Mutating a minibinder against 2-C-methyl-D-erythritol 2,4-cyclodiphosphate synthase

The target was 2-C-methyl-D-erythritol 2,4-cyclodiphosphate synthase.

Target sequence: MRIGQGFDVHKFGGEGPVRIGGIDIPYEQGLLAHSDGDVLLHALTDAFLGAIGEGDIGQWFPDNDPQYKNADSAVLLTEVYARVQALGWQTANIDLTLICEAPKVNPHRAAIKTRVAELLQLPEGQVNIKASTTEKLGFTGRKEGIAALAVVLLVAA

Starting binder sequence: SSSFAGLSPKQRRRLERLRENGDISAAELLQLMRELQFQFFLLLDDADPDPDPEEIEKKMKKFARSFSFDPDDREAVRAMLKRALAAFERLS

Co-folded model of the target and the binder:
Amino acid sequence: MRIGQGFDVHKFGGEGPVRIGGIDIPYEQGLLAHSDGDVLLHALTDAFLGAIGEGDIGQWFPDNDPQYKNADSAVLLTEVYARVQALGWQTANIDLTLICEAPKVNPHRAAIKTRVAELLQLPEGQVNIKASTTEKLGFTGRKEGIAALAVVLLVAA
Amino acid sequence: SSSFAGLSPKQRRRLERLRENGDISAAELLQLMRELQFQFFLLLDDADPDPDPEEIEKKMKKFARSFSFDPDDREAVRAMLKRALAAFERLS
């Protein structure tokens, strides 16, 4: 078995919506990123790379490469996941945590769960998503940005 | 100087027991690792009244790499817990 964890954070800026877990969520601001700013898919991508010991998302998809400007984070995730599968791994469980005061994510958790499971061709029961706040503390509590945590468990295929 | 301050007493006791023997199920370990990552984030965010999100991201990504291991290997689990505890202690 292999276990990996990932983390990502983006500041608010520009116009909405906010893209989270492959789903557009209405909000007055977007996220500042050179990709689509999907903090959840980025954290998940990093968790997979960590589990297989193959660097991080920035090494795979450099910010200074025009090929990845405005990249779709779902495409980045599926490219990394293809590598995970090629190494002979399959996913046993995924645990995702979104840390944001706004937008409200709870109404969208089912759609995010479904989208992530679809992207990875997994049963939905293997994908868990939680939403947490910091009780108005820190930059997430001040609505300056959002953060995401991911944990993945891989088993031999 | 309060590396365990962000953990509940139950969580701290569980973490210390696991550090000594490394005997934990994969399901329990996933839950523990999510909680450790979340508590580390809260400590970083609390330590600075105006934290730089880029510096928090860097420290969190470094912390998260401490959890890349084989959960069936007891020595790997114990080594991971030792690295995590050291990271918490450095925050104080």

All structures and binding effects described here were predicted by computation, not measured in a laboratory.

The first candidate made the mutations F41W, A64P and R65D in the template, meaning the best binder so far. Binder Phe41 had rested on target Phe7, Ile99 and Phe139 and Ala64 on target Gln5, while Arg65 had a salt bridge to target Asp56. With these mutations, predicted affinity fell sharply. No reliable complex emerged; proline may have disrupted the third helix, and aspartate may have repelled target Asp56.

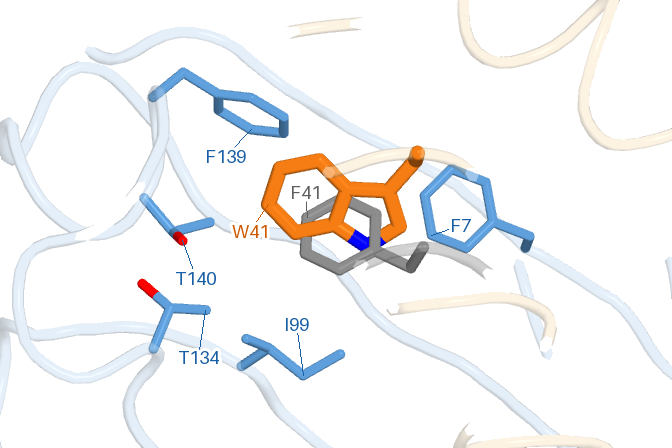
F41W near target Phe7, Ile99 and Phe139, with the old side chain gray, the new one orange and target residues blue. These views use one predicted model apiece and draw its polar contacts as dashes; the discussion ignores those that don't recur across predictions.

Next came A47I, E57A and F69K. Binder Ala47 had no steady partner, Glu57 lay against target Val9 near Asp8, and Phe69 held target Ile3 through packing and a backbone hydrogen bond. This variant was predicted to be a far weaker binder. It could not be placed confidently, though lysine plausibly suited the nonpolar target Ile3 poorly.

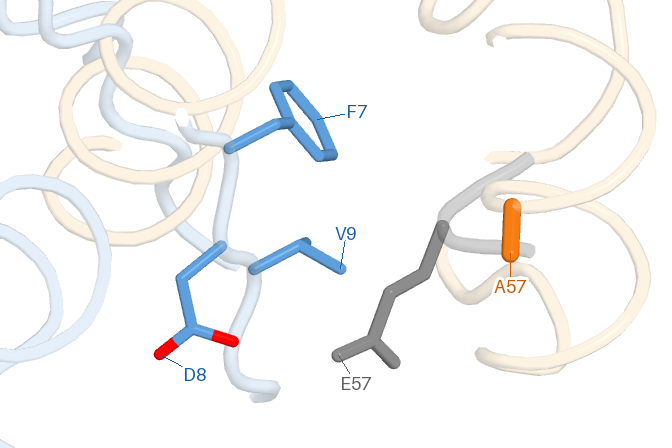
E57A, overlaid on the template's pose, near target Phe7, Asp8 and Val9.

L42M and F69G changed the binder's contacts with target Thr134 and Ile3, respectively. With both in place, predicted binding rose greatly, and this became the template. Both contacts persisted, Gly69's through the backbone bond alone. Binder Met80 now reached target Ile3, perhaps using space the ring had vacated, although neither mutation was tested separately.

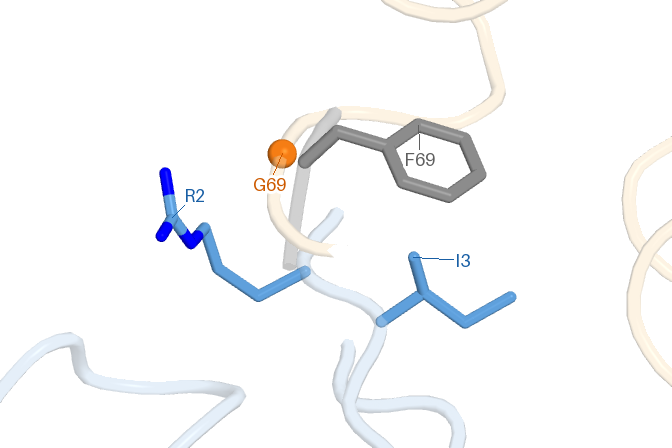
F69G beside target Arg2 and Ile3.

P71E and M80T replaced a proline lying against target Met1, Arg2 and Ile3 and the methionine touching Ile3. Computed affinity dropped steeply. No dependable pose was found, but both mutations probably removed nonpolar cover from the target's N-terminus.

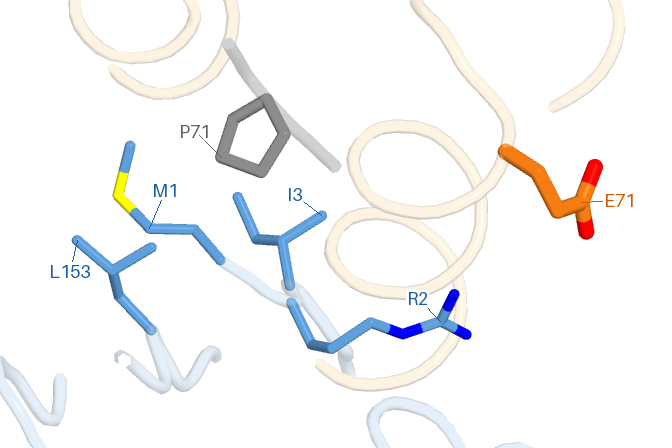
P71E, overlaid on the template's pose, near target Met1, Arg2 and Ile3.

D50E and I56M altered a loop residue without steady contacts and an isoleucine touching target Phe7 and Phe139. The candidate was modelled as a weaker binder. Its Met56 kept only target Phe7, and its Pro53 also lost target Phe139. Poorer packing on that ring may have outweighed gains elsewhere.

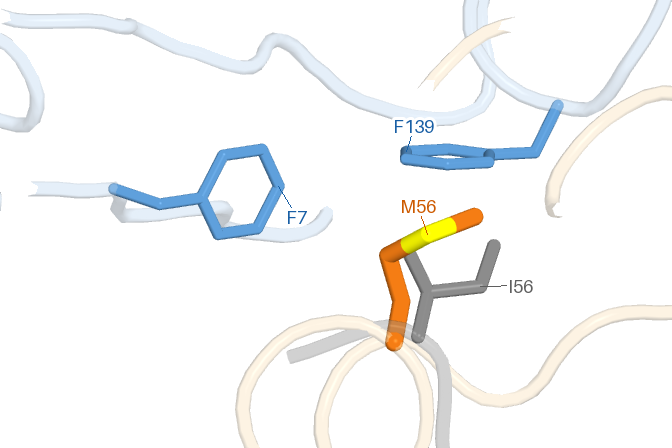
I56M with target Phe7 and Phe139.

Q37S, E57S and P71D followed. Binder Gln37 had touched target Gln5 and Leu149, Glu57 target Val9, and Pro71 the target's N-terminus. With these in place, predicted binding fell heavily. Binder Ser37 hydrogen-bonded to target Gln5, but Ser57 made little contact and Asp71 no longer packed against target Arg2. Losing the rigid proline may have loosened the loop.

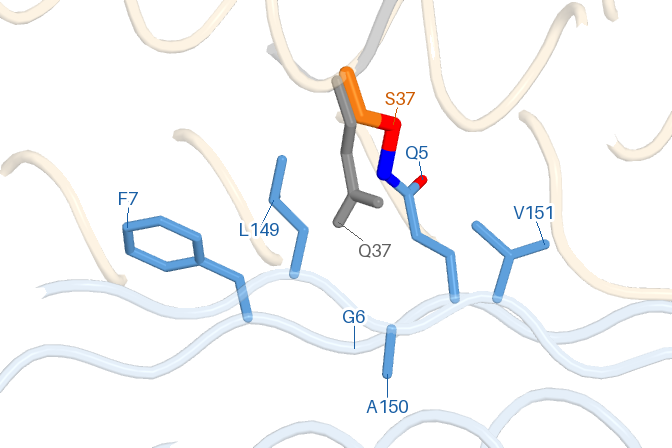
Q37S near target Gln5 and Leu149.

L30N, M33V and E57V came together. Binder Leu30 had covered target Asn93, Val151, Val152 and Leu153, Met33 target Ile3, Gln5 and Val151, and Glu57 target Val9. Predicted affinity declined. Binder Val33 kept its partners and Val57 met target Phe7, but Asn30 only grazed the sheet, suggesting that an amide suited this largely hydrophobic patch poorly.

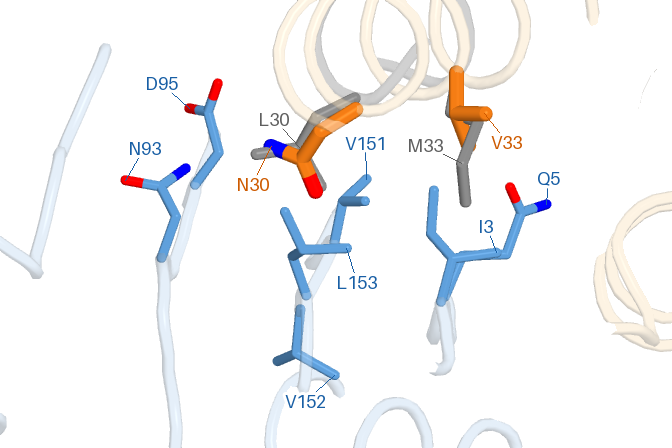
L30N and M33V over target Ile3, Gln5, Asn93, Val151 and Leu153.

L30S, M42L and M60I changed that same leucine and the methionines on target Thr134 and Phe7. The result was a much weaker predicted binder. Its Leu42 and Ile60 retained those partners, whereas Ser30 scarcely reached the sheet, probably being too short and polar to cover it.

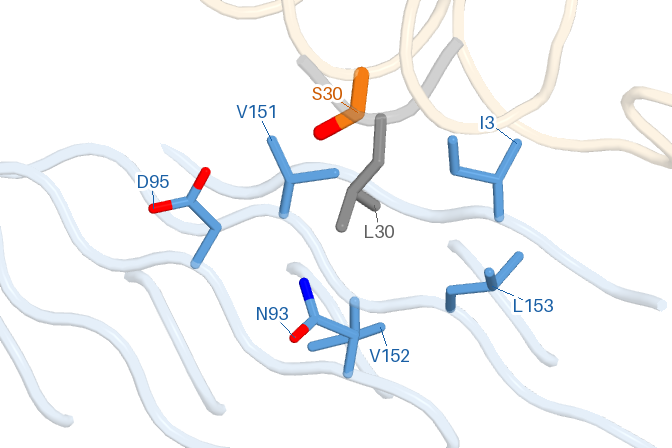
L30S near target Asn93, Val151 and Leu153.

A26M, L30F and F41W enlarged residues lying on target Met1, the Val151 patch and the surface around Phe7, respectively. With them in place, modelled binding fell sharply. Binder Met26 kept its partner and Trp41 added target Thr134 and Thr140, but Phe30 retained only target Val151, and binder Phe38 lost target Ile99 and Ser132. The larger rings may have crowded out neighboring contacts.

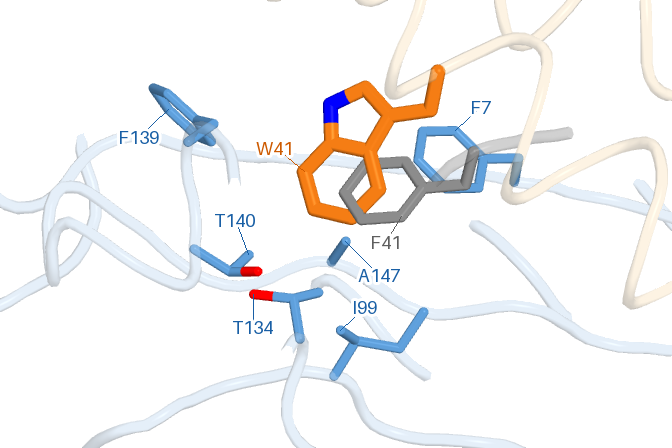
F41W among target Phe7, Ile99, Thr134, Phe139, Thr140 and Ala147.

The next candidate combined L30V, R34W, M42Y and S68E. Binder Leu30 and Met42 had packed as before, Arg34 had a salt bridge to target Asp95, and Ser68 hydrogen-bonded to target Arg2 and Gly50. Expected affinity plunged. Without a trustworthy pose, lost polar bonds and poorly fitting side chains were only possible explanations.

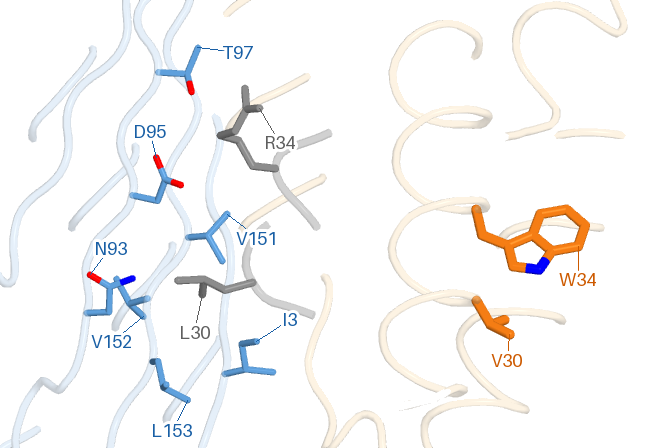
R34W and L30V, overlaid on the template's pose, near target Asp95, Thr97 and Val151.

A26G, L30M and M33A revisited the residues on target Met1, the Val151 patch, and Ile3 and Gln5. This variant was predicted to be a stronger binder and became the template. Its Met30 kept all of leucine's partners and added target Ile94, while its Gly26 and Ala33 touched less than their predecessors. Flexible methionine with smaller neighbors may have settled better onto the sheet.

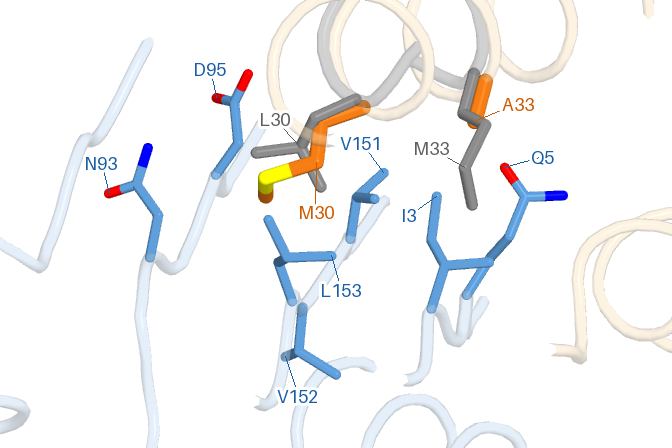
L30M and M33A over target Ile3, Gln5, Asn93, Val151 and Leu153.

E35Q, Q37S, D45L and P53M came next. Binder Glu35 had no steady contact, Gln37 met target Gln5 and Leu149, Asp45 target Gly138 and Phe139, and Pro53 target Lys11 and Phe139. With all four in place, predicted binding rose, and they were carried forward. Binder Gln35 stayed free and Ser37 kept both partners. Leu45 traded a hydrogen bond for packing on target Thr134 and Leu137, and Met53 added target Val9. Broader hydrophobic coverage was a likely reason, though no mutation was isolated.

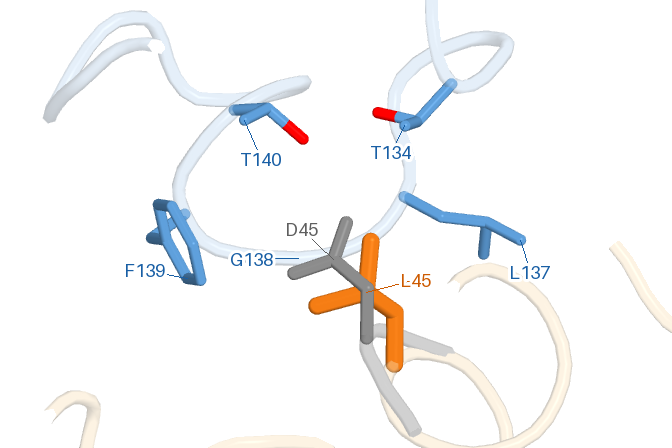
D45L beside target Thr134, Leu137, Gly138 and Phe139.

E57S and D70M replaced the glutamate on target Val9, near Asp8, and an aspartate skimming target Met1 and Arg2. Computed affinity fell. Binder Met70 leaned on target Arg2, while Ser57 hardly reached target Val9. Any relief of charge repulsion with target Asp8 apparently did not suffice, but the contacts left the cause unclear.

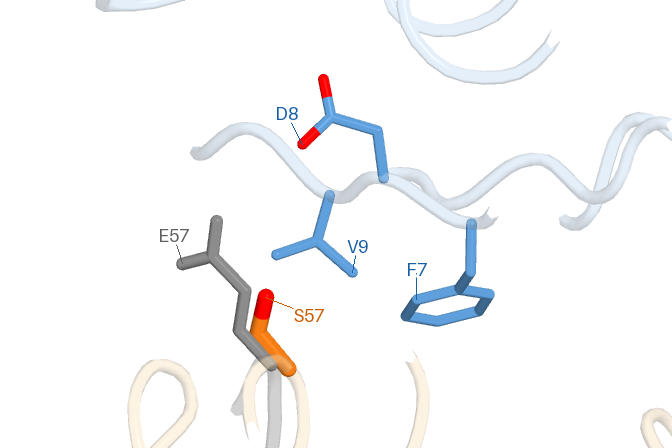
E57S near target Phe7, Asp8 and Val9.

D52S and P71D changed a loop residue with no regular partner and the proline on the target's N-terminus. The candidate was a far weaker binder in the prediction. The pose shifted and neither new residue made steady contact, again suggesting that binder Pro71 anchored its loop.

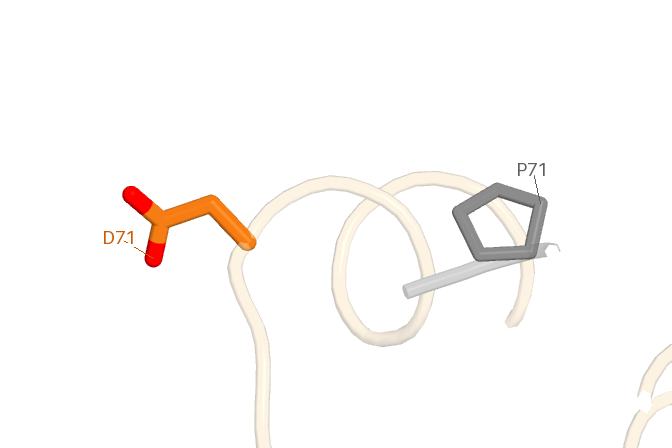
P71D, with the old binder overlaid on the new pose and no target residue near enough to draw.

F38E and E57S replaced the ring on target Ile99 and Ser132 and the glutamate on target Val9. With both in place, predicted binding stayed about level, and the template was retained. Binder Ser57 again made little contact, while Glu38 hydrogen-bonded to target Ser132, perhaps compensating for lost packing.

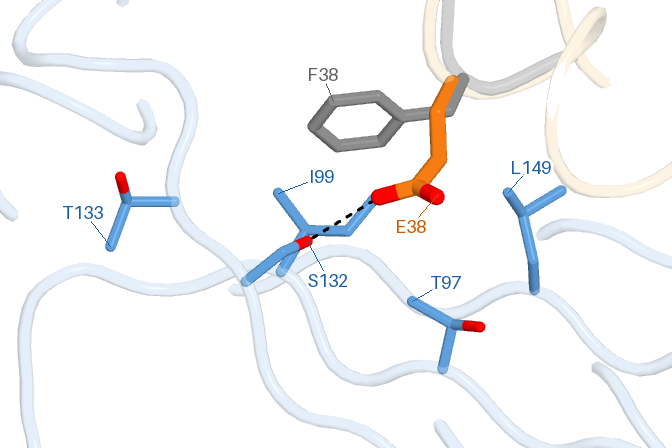
F38E near target Ile99, Ser132 and Thr133.

F4Y, E57S, A64D and D70K followed. Binder Phe4 had brushed target Glu135 and Asp70 the target's N-terminus, while Glu57 touched target Val9 and Ala64 target Gln5. Modelled affinity decreased. Binder Asp64 hydrogen-bonded to target Gln5 and the Phe7 backbone, and the other new residues made little or no contact. Binder Lys61 lost its salt bridge to target Asp8, possibly drawn away by the new aspartate.

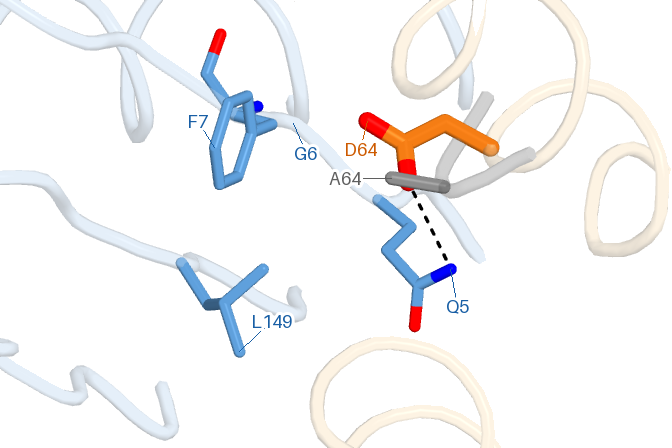
A64D beside target Gln5, Gly6 and Phe7.

Another candidate carried S1G, F38R, F67A and P71E. Binder Ser1 had been free, Phe38 lay on target Ile99 and Ser132, Phe67 skimmed target Ile3 through Gln5, and Pro71 covered the target's N-terminus. It was predicted to be a much weaker binder. Its Arg38 hydrogen-bonded to target Ser132 and Thr133, but its Gly1, Ala67 and Glu71 made little or no contact. Loss of the proline anchor was again a plausible cause.

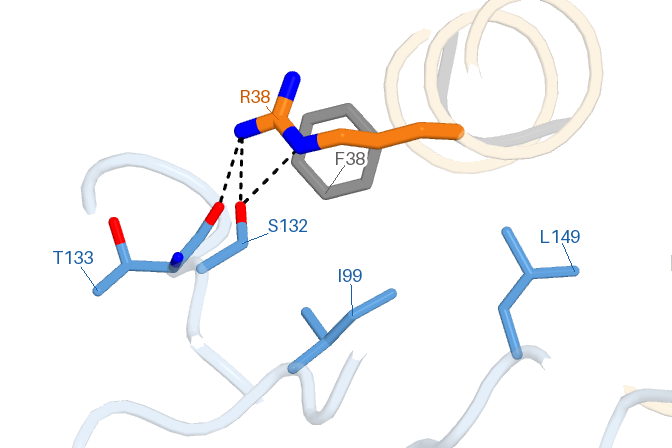
F38R near target Ile99, Ser132 and Thr133.

The best design overall carried A26G, L30M, M33A, E35Q, Q37S, L42M, D45L, P53M and F69G, and was predicted to bind far better than the start.

Final binder sequence: SSSFAGLSPKQRRRLERLRENGDISGAELMQLARQLSFQFFMLLLDADPDPDMEEIEKKMKKFARSFSGDPDDREAVRAMLKRALAAFERLS

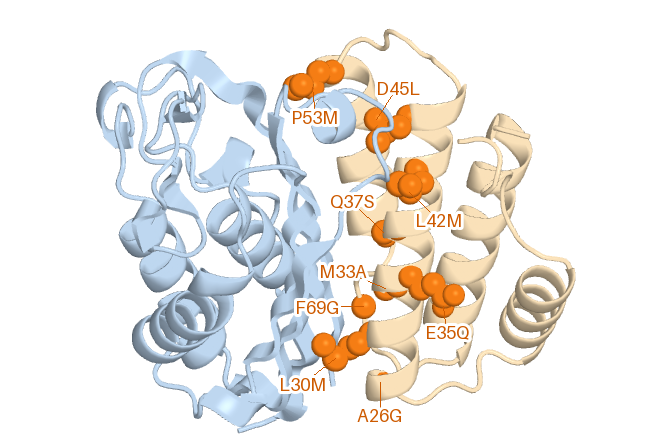
The final complex, with the target pale blue, the binder pale orange and side chains that differ from the start as orange spheres.

The predictions favored a binder that covered the target's sheet and adjoining loop with well-fitted hydrophobic side chains. That meant methionine at binder position 30 for the patch around target Val151, and binder Phe41, Met42, Leu45, Met53, Ile56 and Met60 for the surface around target Phe7, Thr134 and Phe139. At the target's N-terminus, they favored binder Gly69, with its backbone hydrogen bond, and Pro71. Polar residues fitted where they had partners: binder Ser37 with target Gln5, Lys61 with target Asp8 and Arg65 with target Asp46. Position 38 appeared to accept phenylalanine or glutamate.

The predictions disfavored candidates with acidic residues at binder position 71; polar, smaller or aromatic residues at 30; tryptophan at 41; or proline or aspartate at 64. No candidate replacing binder Glu57 improved, despite the like charge nearby. Because mutations always came in groups, each of these preferences remained an inference.